Minibinder substitutions against a psyllid calmodulin-A-like protein

This site posed a problem of mixed chemistry: its helices displayed leucine, phenylalanine and methionine side chains among numerous glutamates, so a binder had to cover greasy surface without stranding nearby charges. The target was a calmodulin-A-like protein from Psyllidae, possibly a single domain of it, and the binder was a helical miniprotein of 67 residues. All structures and binding outcomes here came from computation, not measurement.

Target sequence: MVSLSGKLTLDEEQITEWKEAFALFDKNGSGKIVSKYVGTVMRAIGRNPTEQELEDLLKEVDPDDVGSVDFESFLKLMANHIPNVDSTAELLEAFQVFDKDGVGYISSVELKHILTNLGEKLSDQEVDELIGLADENNTGHVRYEEFAKVMTLA

Starting binder: SRRRRQVYFKLLFHRLKRFFEEDGLSVEELERIVEFYRRKYPDILSDEDFDELLEAVREYAEERERQ

Structure prediction before any mutation:
Amino acid sequence: MVSLSGKLTLDEEQITEWKEAFALFDKNGSGKIVSKYVGTVMRAIGRNPTEQELEDLLKEVDPDDVGSVDFESFLKLMANHIPNVDSTAELLEAFQVFDKDGVGYISSVELKHILTNLGEKLSDQEVDELIGLADENNTGHVRYEEFAKVMTLA
Amino acid sequence: SRRRRQVYFKLLFHRLKRFFEEDGLSVEELERIVEFYRRKYPDILSDEDFDELLEAVREYAEERERQ
């Protein structure tokens, strides 16, 4: 399927992936999940909605607050949640702020600051471990383009 | 590539720990998520890495429940 940033053109493979993730929480095969699991499914897929974004999205697809969401509604919710621009690009933009000369490296200190602002809320120890893996030779610098792809499962 | 797999392992484990702590998922639900990742991302981690991830999740949940 073509690489798309629009919410109107989802490929079949992506829809299948989302359906499998949705099904993890569809007890009895009813085609519905409890609304409290919607954020969990989104995060399992690699999305990171804020609580406010999730609340707003749920109001659109479950306006009567029934408390459950079927897959069709979940698909609409996923299509309405921007970023369909993947988080790799957002992370690269953040790293590029610190790489004014475009050399492709970021200091480990700056990397740690960016990582502590990720929605995953990594602890300082977890960040130090990731940086240690990325800066194997302890140069104090990390090649961030590949690191961003790894961080976002791209 | 080995370094890359180690990073993926730590990120997935971190995500699974958050599911346990913040979303209140059971160990069985976490195991289903790991199996979902194994099916969807066979080139990210080896089968041995996913087996290790399952064991890490089980040990983490067991240790936390004893508290």

Each mutant was made from, and compared with, the parent, meaning the best design up to that point.

Mutant 1. Y8D replaced a tyrosine in the binder's first helix that lay against target Val150 and Leu153. The variant's predicted affinity was roughly maintained, and the parent was kept. Asp8 reached only Val150, but binder Arg15 picked up target Leu153 and hydrogen-bonded to the backbone of target Met151, which may have compensated for the missing ring.

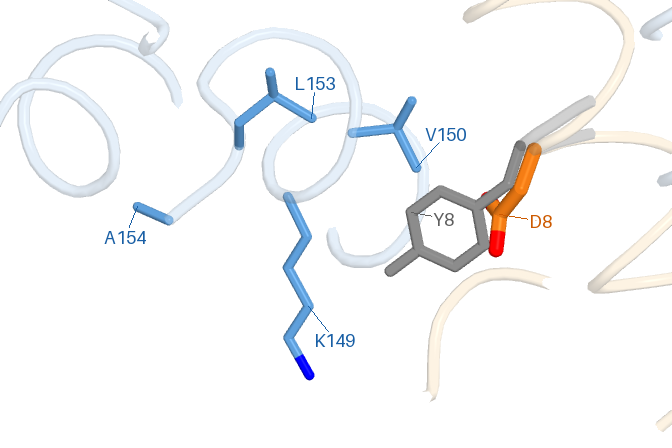
Y8D near target Val150 and Leu153, with the old side chain gray, the new one orange and target residues blue. The close-ups each come from a single predicted structure, whose polar contacts are dashed; some don't hold up in repeat predictions, and the text doesn't count them.

Mutant 2. Y8F removed just the hydroxyl from the same tyrosine, next to target Val150 and Leu153. Versus the parent, it was predicted to bind worse. Phe8 held no lasting contact with the target. Since aspartate had been tolerated, a polar end may have mattered more here than a ring.

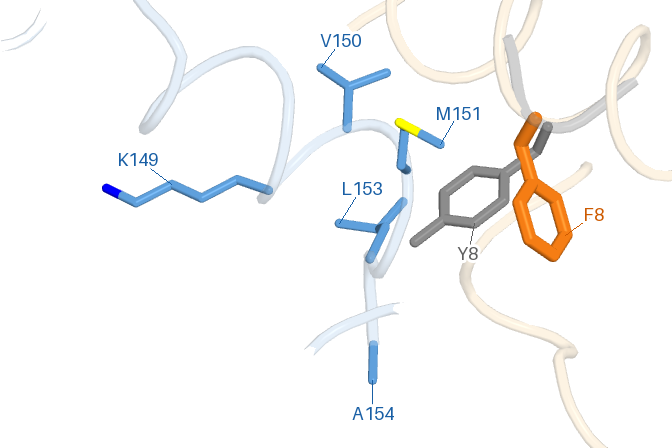
Y8F with target Val150, Met151, Leu153 and Ala154.

Mutant 3. D23N neutralized a first-helix aspartate that hydrogen-bonded to target Thr40 and formed a salt bridge with target Arg43. As a result, much of the predicted affinity was lost, and the binder could not be placed reliably. Asparagine is similar in size and can still hydrogen-bond, so the missing negative charge was the likely cause.

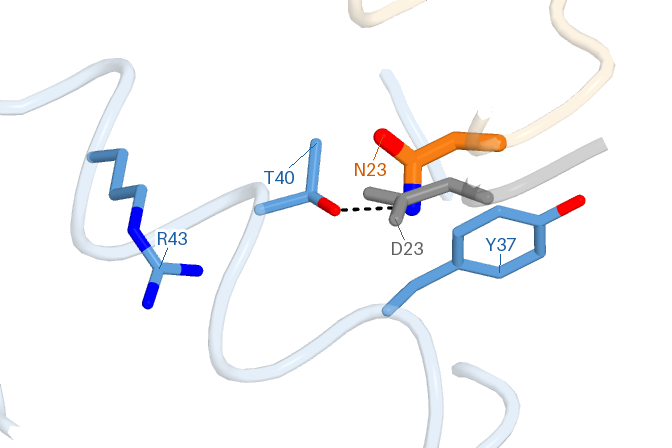
D23N with target Tyr37, Thr40 and Arg43.

Mutant 4. F36H changed a phenylalanine in the binder's second helix that rested on target Glu17, Glu20, Ala21 and Leu24. In this variant, the modelled interaction was greatly weakened, with no dependable binding geometry. The smaller, polar imidazole was probably a poor cover for the alanine, the leucine and the carbon stems of the glutamates.

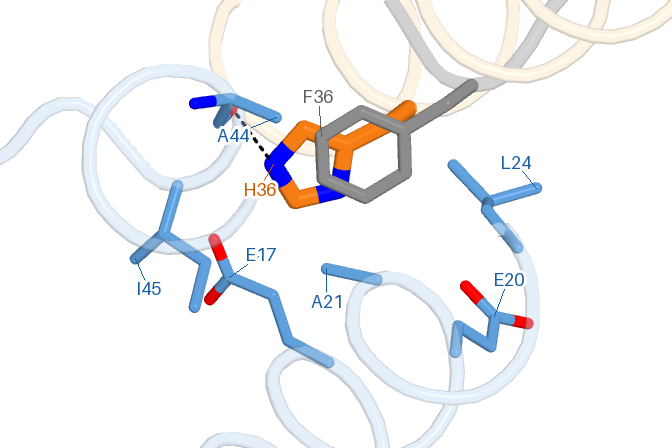
F36H with target Glu17, Glu20, Ala21 and Leu24.

Mutant 5. F19D/K40R altered binder Phe19, which lay across target Thr40, Arg43 and Ala44, and binder Lys40, which touched target Glu17. Interaction with the target was predicted to be strongly disfavoured, and the complex was left uncertain. Exchanging a packed ring for a carboxylate was chemically more drastic than exchanging basic residues, but the effects were not separated.

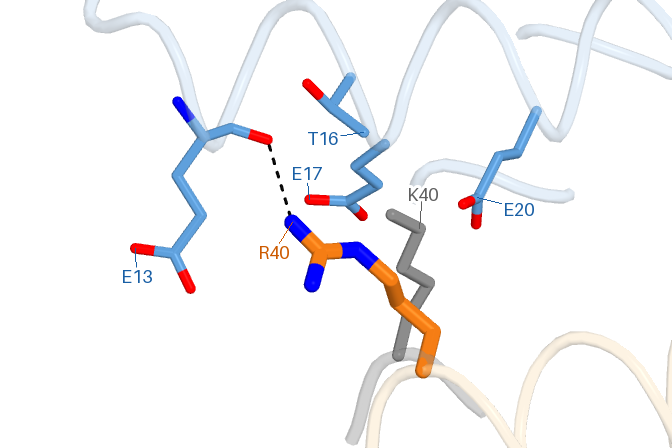
K40R with target Glu13, Thr16, Glu17 and Glu20.

Mutant 6. L11M replaced a first-helix leucine in contact with target Leu130 and Met151. The variant's predicted affinity increased, and it became the parent. Met11 kept the same partners, and its flexible, unbranched chain may have let the helix settle better. Elsewhere, binder Tyr8 gained a hydrogen bond to the backbone of target Ala154 and binder Glu29 reached target Phe25, although binder Arg18 lost its salt bridge to target Glu120.

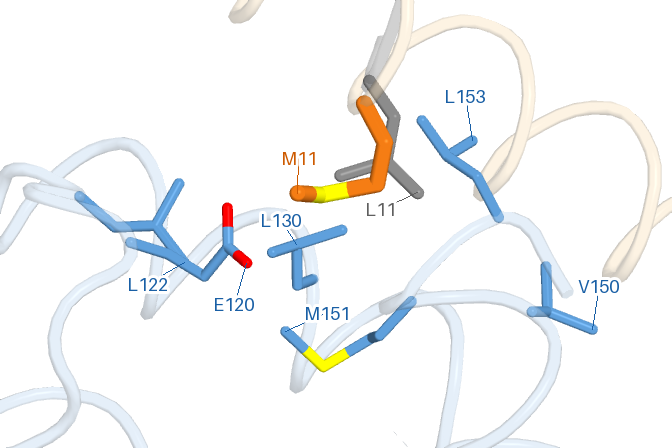
L11M with target Leu122, Leu130, Val150 and Met151.

Mutant 7. F19H changed only the binder ring that covered target Thr40, Arg43 and Ala44. Versus the parent, it was predicted to bind far worse, and no trustworthy arrangement emerged. This patch seemed to prefer a nonpolar ring, which can lie over alanine and threonine methyl groups without giving up hydrogen bonds to water.

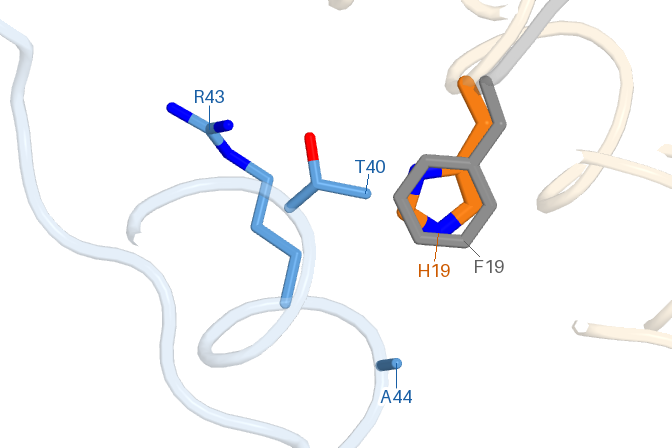
F19H with target Thr40, Arg43 and Ala44.

Mutant 8. L25T/R39K changed binder Leu25, a loop residue nestled against target Phe25, Tyr37 and Thr40, and binder Arg39, which paired with target Glu20. As a result, a large share of the computed affinity was lost. Binder Thr25 only grazed target Thr40, and binder Lys39 found no stable partner. Either the uncovered aromatic patch or the broken salt bridge could have been responsible.

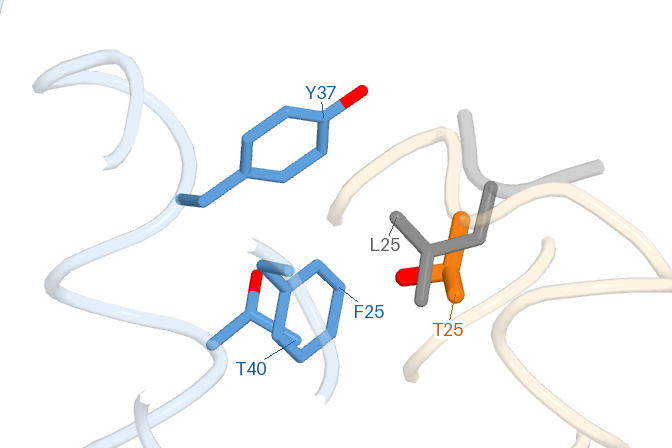
L25T with target Phe25, Tyr37 and Thr40.

Mutant 9. H14I replaced a first-helix histidine that touched target Leu122 and hydrogen-bonded to target Glu126 and the Glu120 backbone. In this variant, the predicted interaction was severely weakened. Ile14 leaned on target Glu126 and Leu130 but could not hydrogen-bond through its side chain, and binder Arg18 took over from Lys17 in the salt bridge to Glu126. This acidic spot apparently needed a polar partner at position 14.

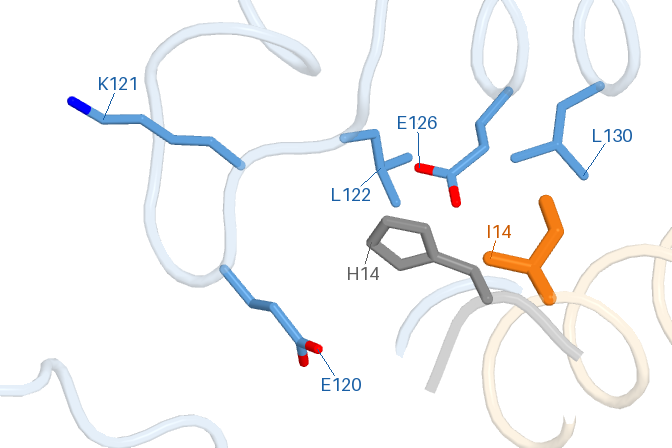
H14I with target Glu120, Leu122, Glu126 and Leu130.

Mutant 10. Y8L returned to binder Tyr8, which in this parent touched target Val150 and Leu153 and hydrogen-bonded to the Ala154 backbone. Binding was predicted to be heavily disfavoured. Leu8 preserved the packing but not the hydrogen bond, and binder Arg4 lost its salt bridge to target Glu146. Together with the aspartate and phenylalanine results, this suggested that a purely nonpolar side chain did not suit the position.

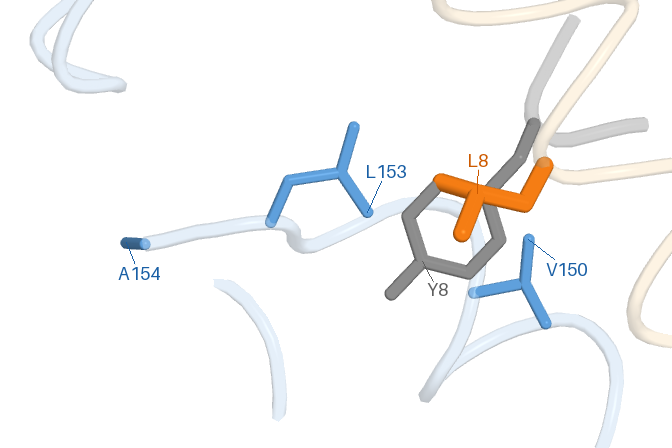
Y8L with target Val150, Leu153 and Ala154.

Mutant 11. R3I/R32E removed arginines from both binder helices. Arg3 had paired with target Glu136 and hydrogen-bonded to the Leu133 backbone, while Arg32 had hydrogen-bonded to the backbone of target Leu24. The variant's predicted affinity decreased sharply. The binder adopted a different pose, with Ile3 against target Leu122 and Met151 and Glu32 hardly reaching target Leu24. Losing polar anchors and positive charge against an acidic target may have caused the shift, though neither substitution was tested alone.

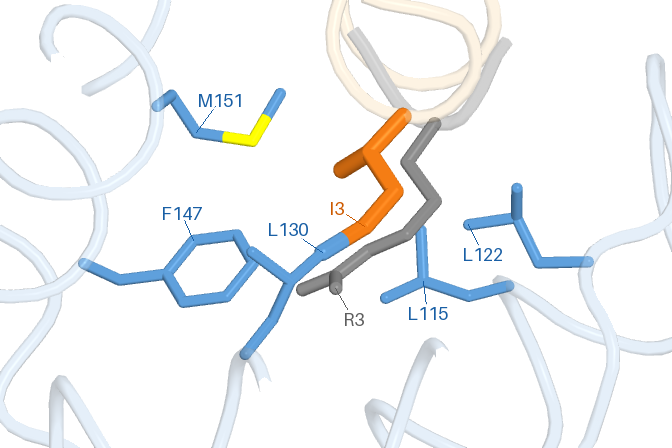
R3I with target Leu122, Leu130, Phe147 and Met151, the old binder laid onto the new pose.

Mutant 12. R4H/Y8L changed binder Arg4, which paired with target Glu146 and touched Val150, along with binder Tyr8 beside target Val150, Leu153 and Ala154. Versus the parent, it was expected to bind much worse. His4 made a hydrogen bond to Glu146 in place of the salt bridge, and Leu8 only brushed the target. Y8L alone had already carried a large penalty, so little could be concluded about R4H.

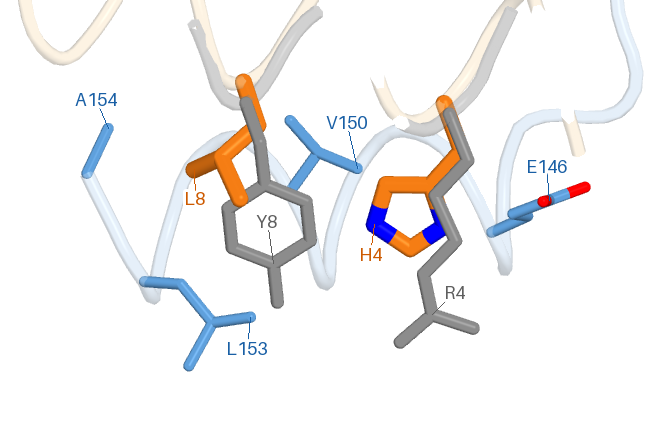
R4H/Y8L with target Glu146, Val150, Leu153 and Ala154.

Mutant 13. L25M/F36Y altered binder Leu25, on target Phe25, Tyr37 and Thr40, and binder Phe36, on target Glu17, Glu20, Ala21 and Leu24. As a result, predicted affinity was lost to a large degree, and the binder's placement became unreliable. Both substitutions were conservative, which hinted that at least one site was sensitive to exact shape or, at position 36, to an added hydroxyl.

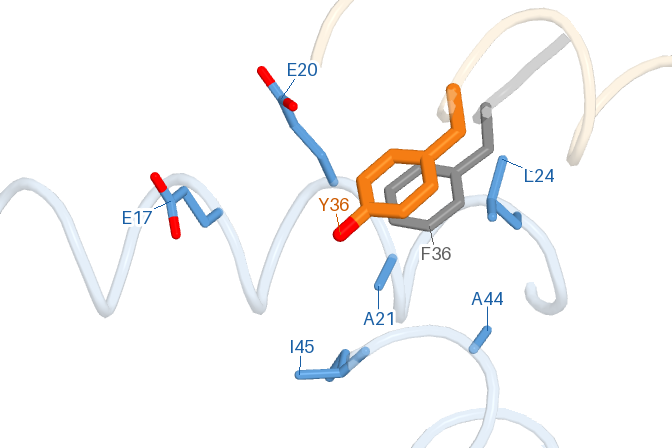
F36Y with target Glu17, Glu20, Ala21 and Leu24.

Mutant 14. V7L/M11K changed binder Val7, which sat among target Leu130, Leu133, Phe147, Val150 and Met151, and binder Met11, which touched target Leu130 and Met151. In this variant, the modelled interaction was strengthened, and it became the parent. Leu7 reached target Ala134 while giving up Met151. Lys11 laid its carbon chain along target Val150 and Met151 and formed a salt bridge with target Glu120, as binder Arg15 now also did. Fuller packing and better charge pairing were both plausible reasons, and neither substitution could be credited alone.

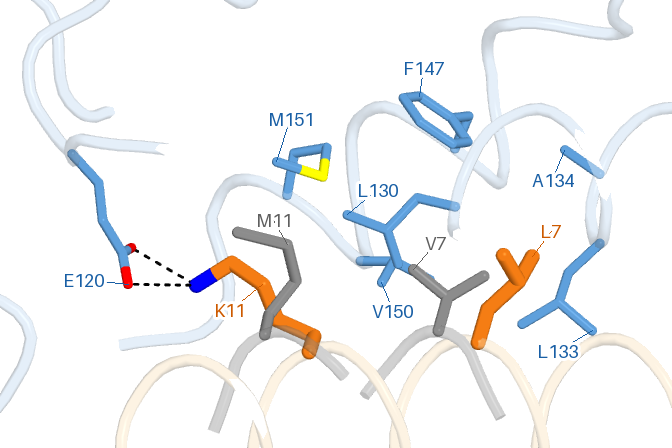
V7L/M11K with target Glu120, Leu130, Leu133, Ala134, Val150 and Met151.

Mutant 15. R18F/F19H replaced binder Arg18, by now only skimming target Lys121, and binder Phe19, on target Thr40, Arg43 and Ala44. Interaction with the target was predicted to be disfavoured. Phe18 lay against Arg43 and His19 kept the old ring's partners, but binder Asp23 lost its hydrogen bond to target Thr40 and binder Arg15 its salt bridge to target Glu120. The decline was milder than for F19H alone, perhaps because of Phe18 or the different parent.

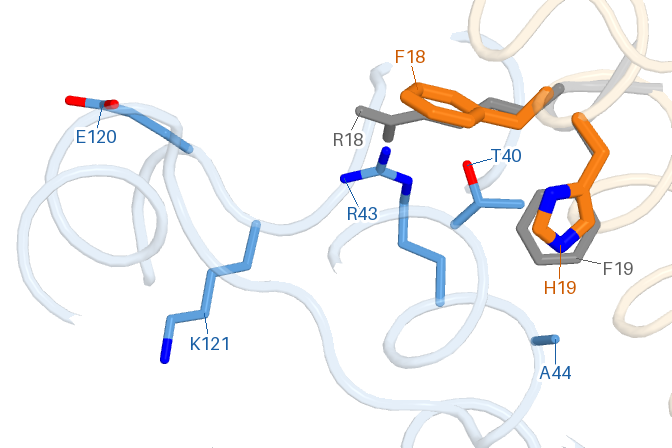
R18F/F19H with target Thr40, Arg43, Ala44 and Lys121.

Mutant 16. F36I/I44M changed binder Phe36, on target Glu17, Glu20, Ala21 and Leu24, and binder Ile44, a loop residue at the fringe of target Leu153. The variant's predicted affinity decreased greatly. Met44 settled against Leu153, but Ile36 made only glancing contacts, and binder Lys11 and Arg4 lost their salt bridges to target Glu120 and Glu146. Removal of the flat ring was the likelier cause, though it was not isolated.

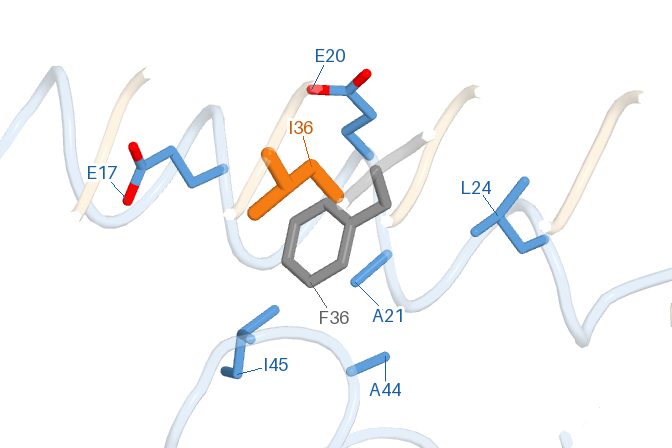
F36I with target Glu20, Ala21, Leu24, Ala44 and Ile45.

The best design overall was mutant 14, reached through L11M and then V7L/M11K, and so differing from the start by V7L/L11K. It was predicted to bind far better than the starting design, with a confidently modelled interface.

Final binder: SRRRRQLYFKKLFHRLKRFFEEDGLSVEELERIVEFYRRKYPDILSDEDFDELLEAVREYAEERERQ

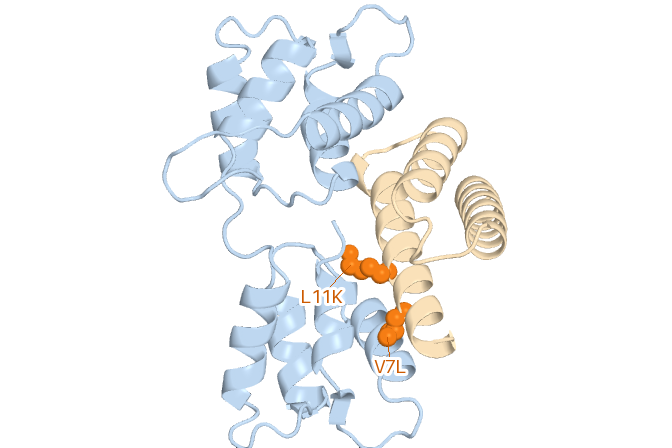
The whole final complex, with the target pale blue, the binder pale orange and side chains that differ from the start as orange spheres.

The predictions favoured nonpolar packing bordered by matched charges. On the target's C-terminal side, the preferred combination was binder Leu7 among target Leu130, Leu133, Ala134, Phe147 and Val150, with binder Lys11 spanning from target Met151 to Glu120. Binder position 14 appeared to need a hydrogen-bonding side chain facing target Glu126. Position 8 did best with a polar end, as in tyrosine, and aspartate was tolerated in the starting design.

On the target's N-terminal side, the predictions favoured binder Phe19 over target Thr40 and Ala44, binder Phe36 over target Ala21 and Leu24, and a negative charge at binder position 23 opposite target Arg43. Binder Leu25 on the target's aromatic patch and the arginines at 3, 4, 32 and 39 also seemed worth keeping, although they were changed only in pairs with other substitutions. The changes to avoid were polar or smaller replacements for those phenylalanines, neutralizing Asp23, and purely hydrophobic side chains at positions 8 and 14.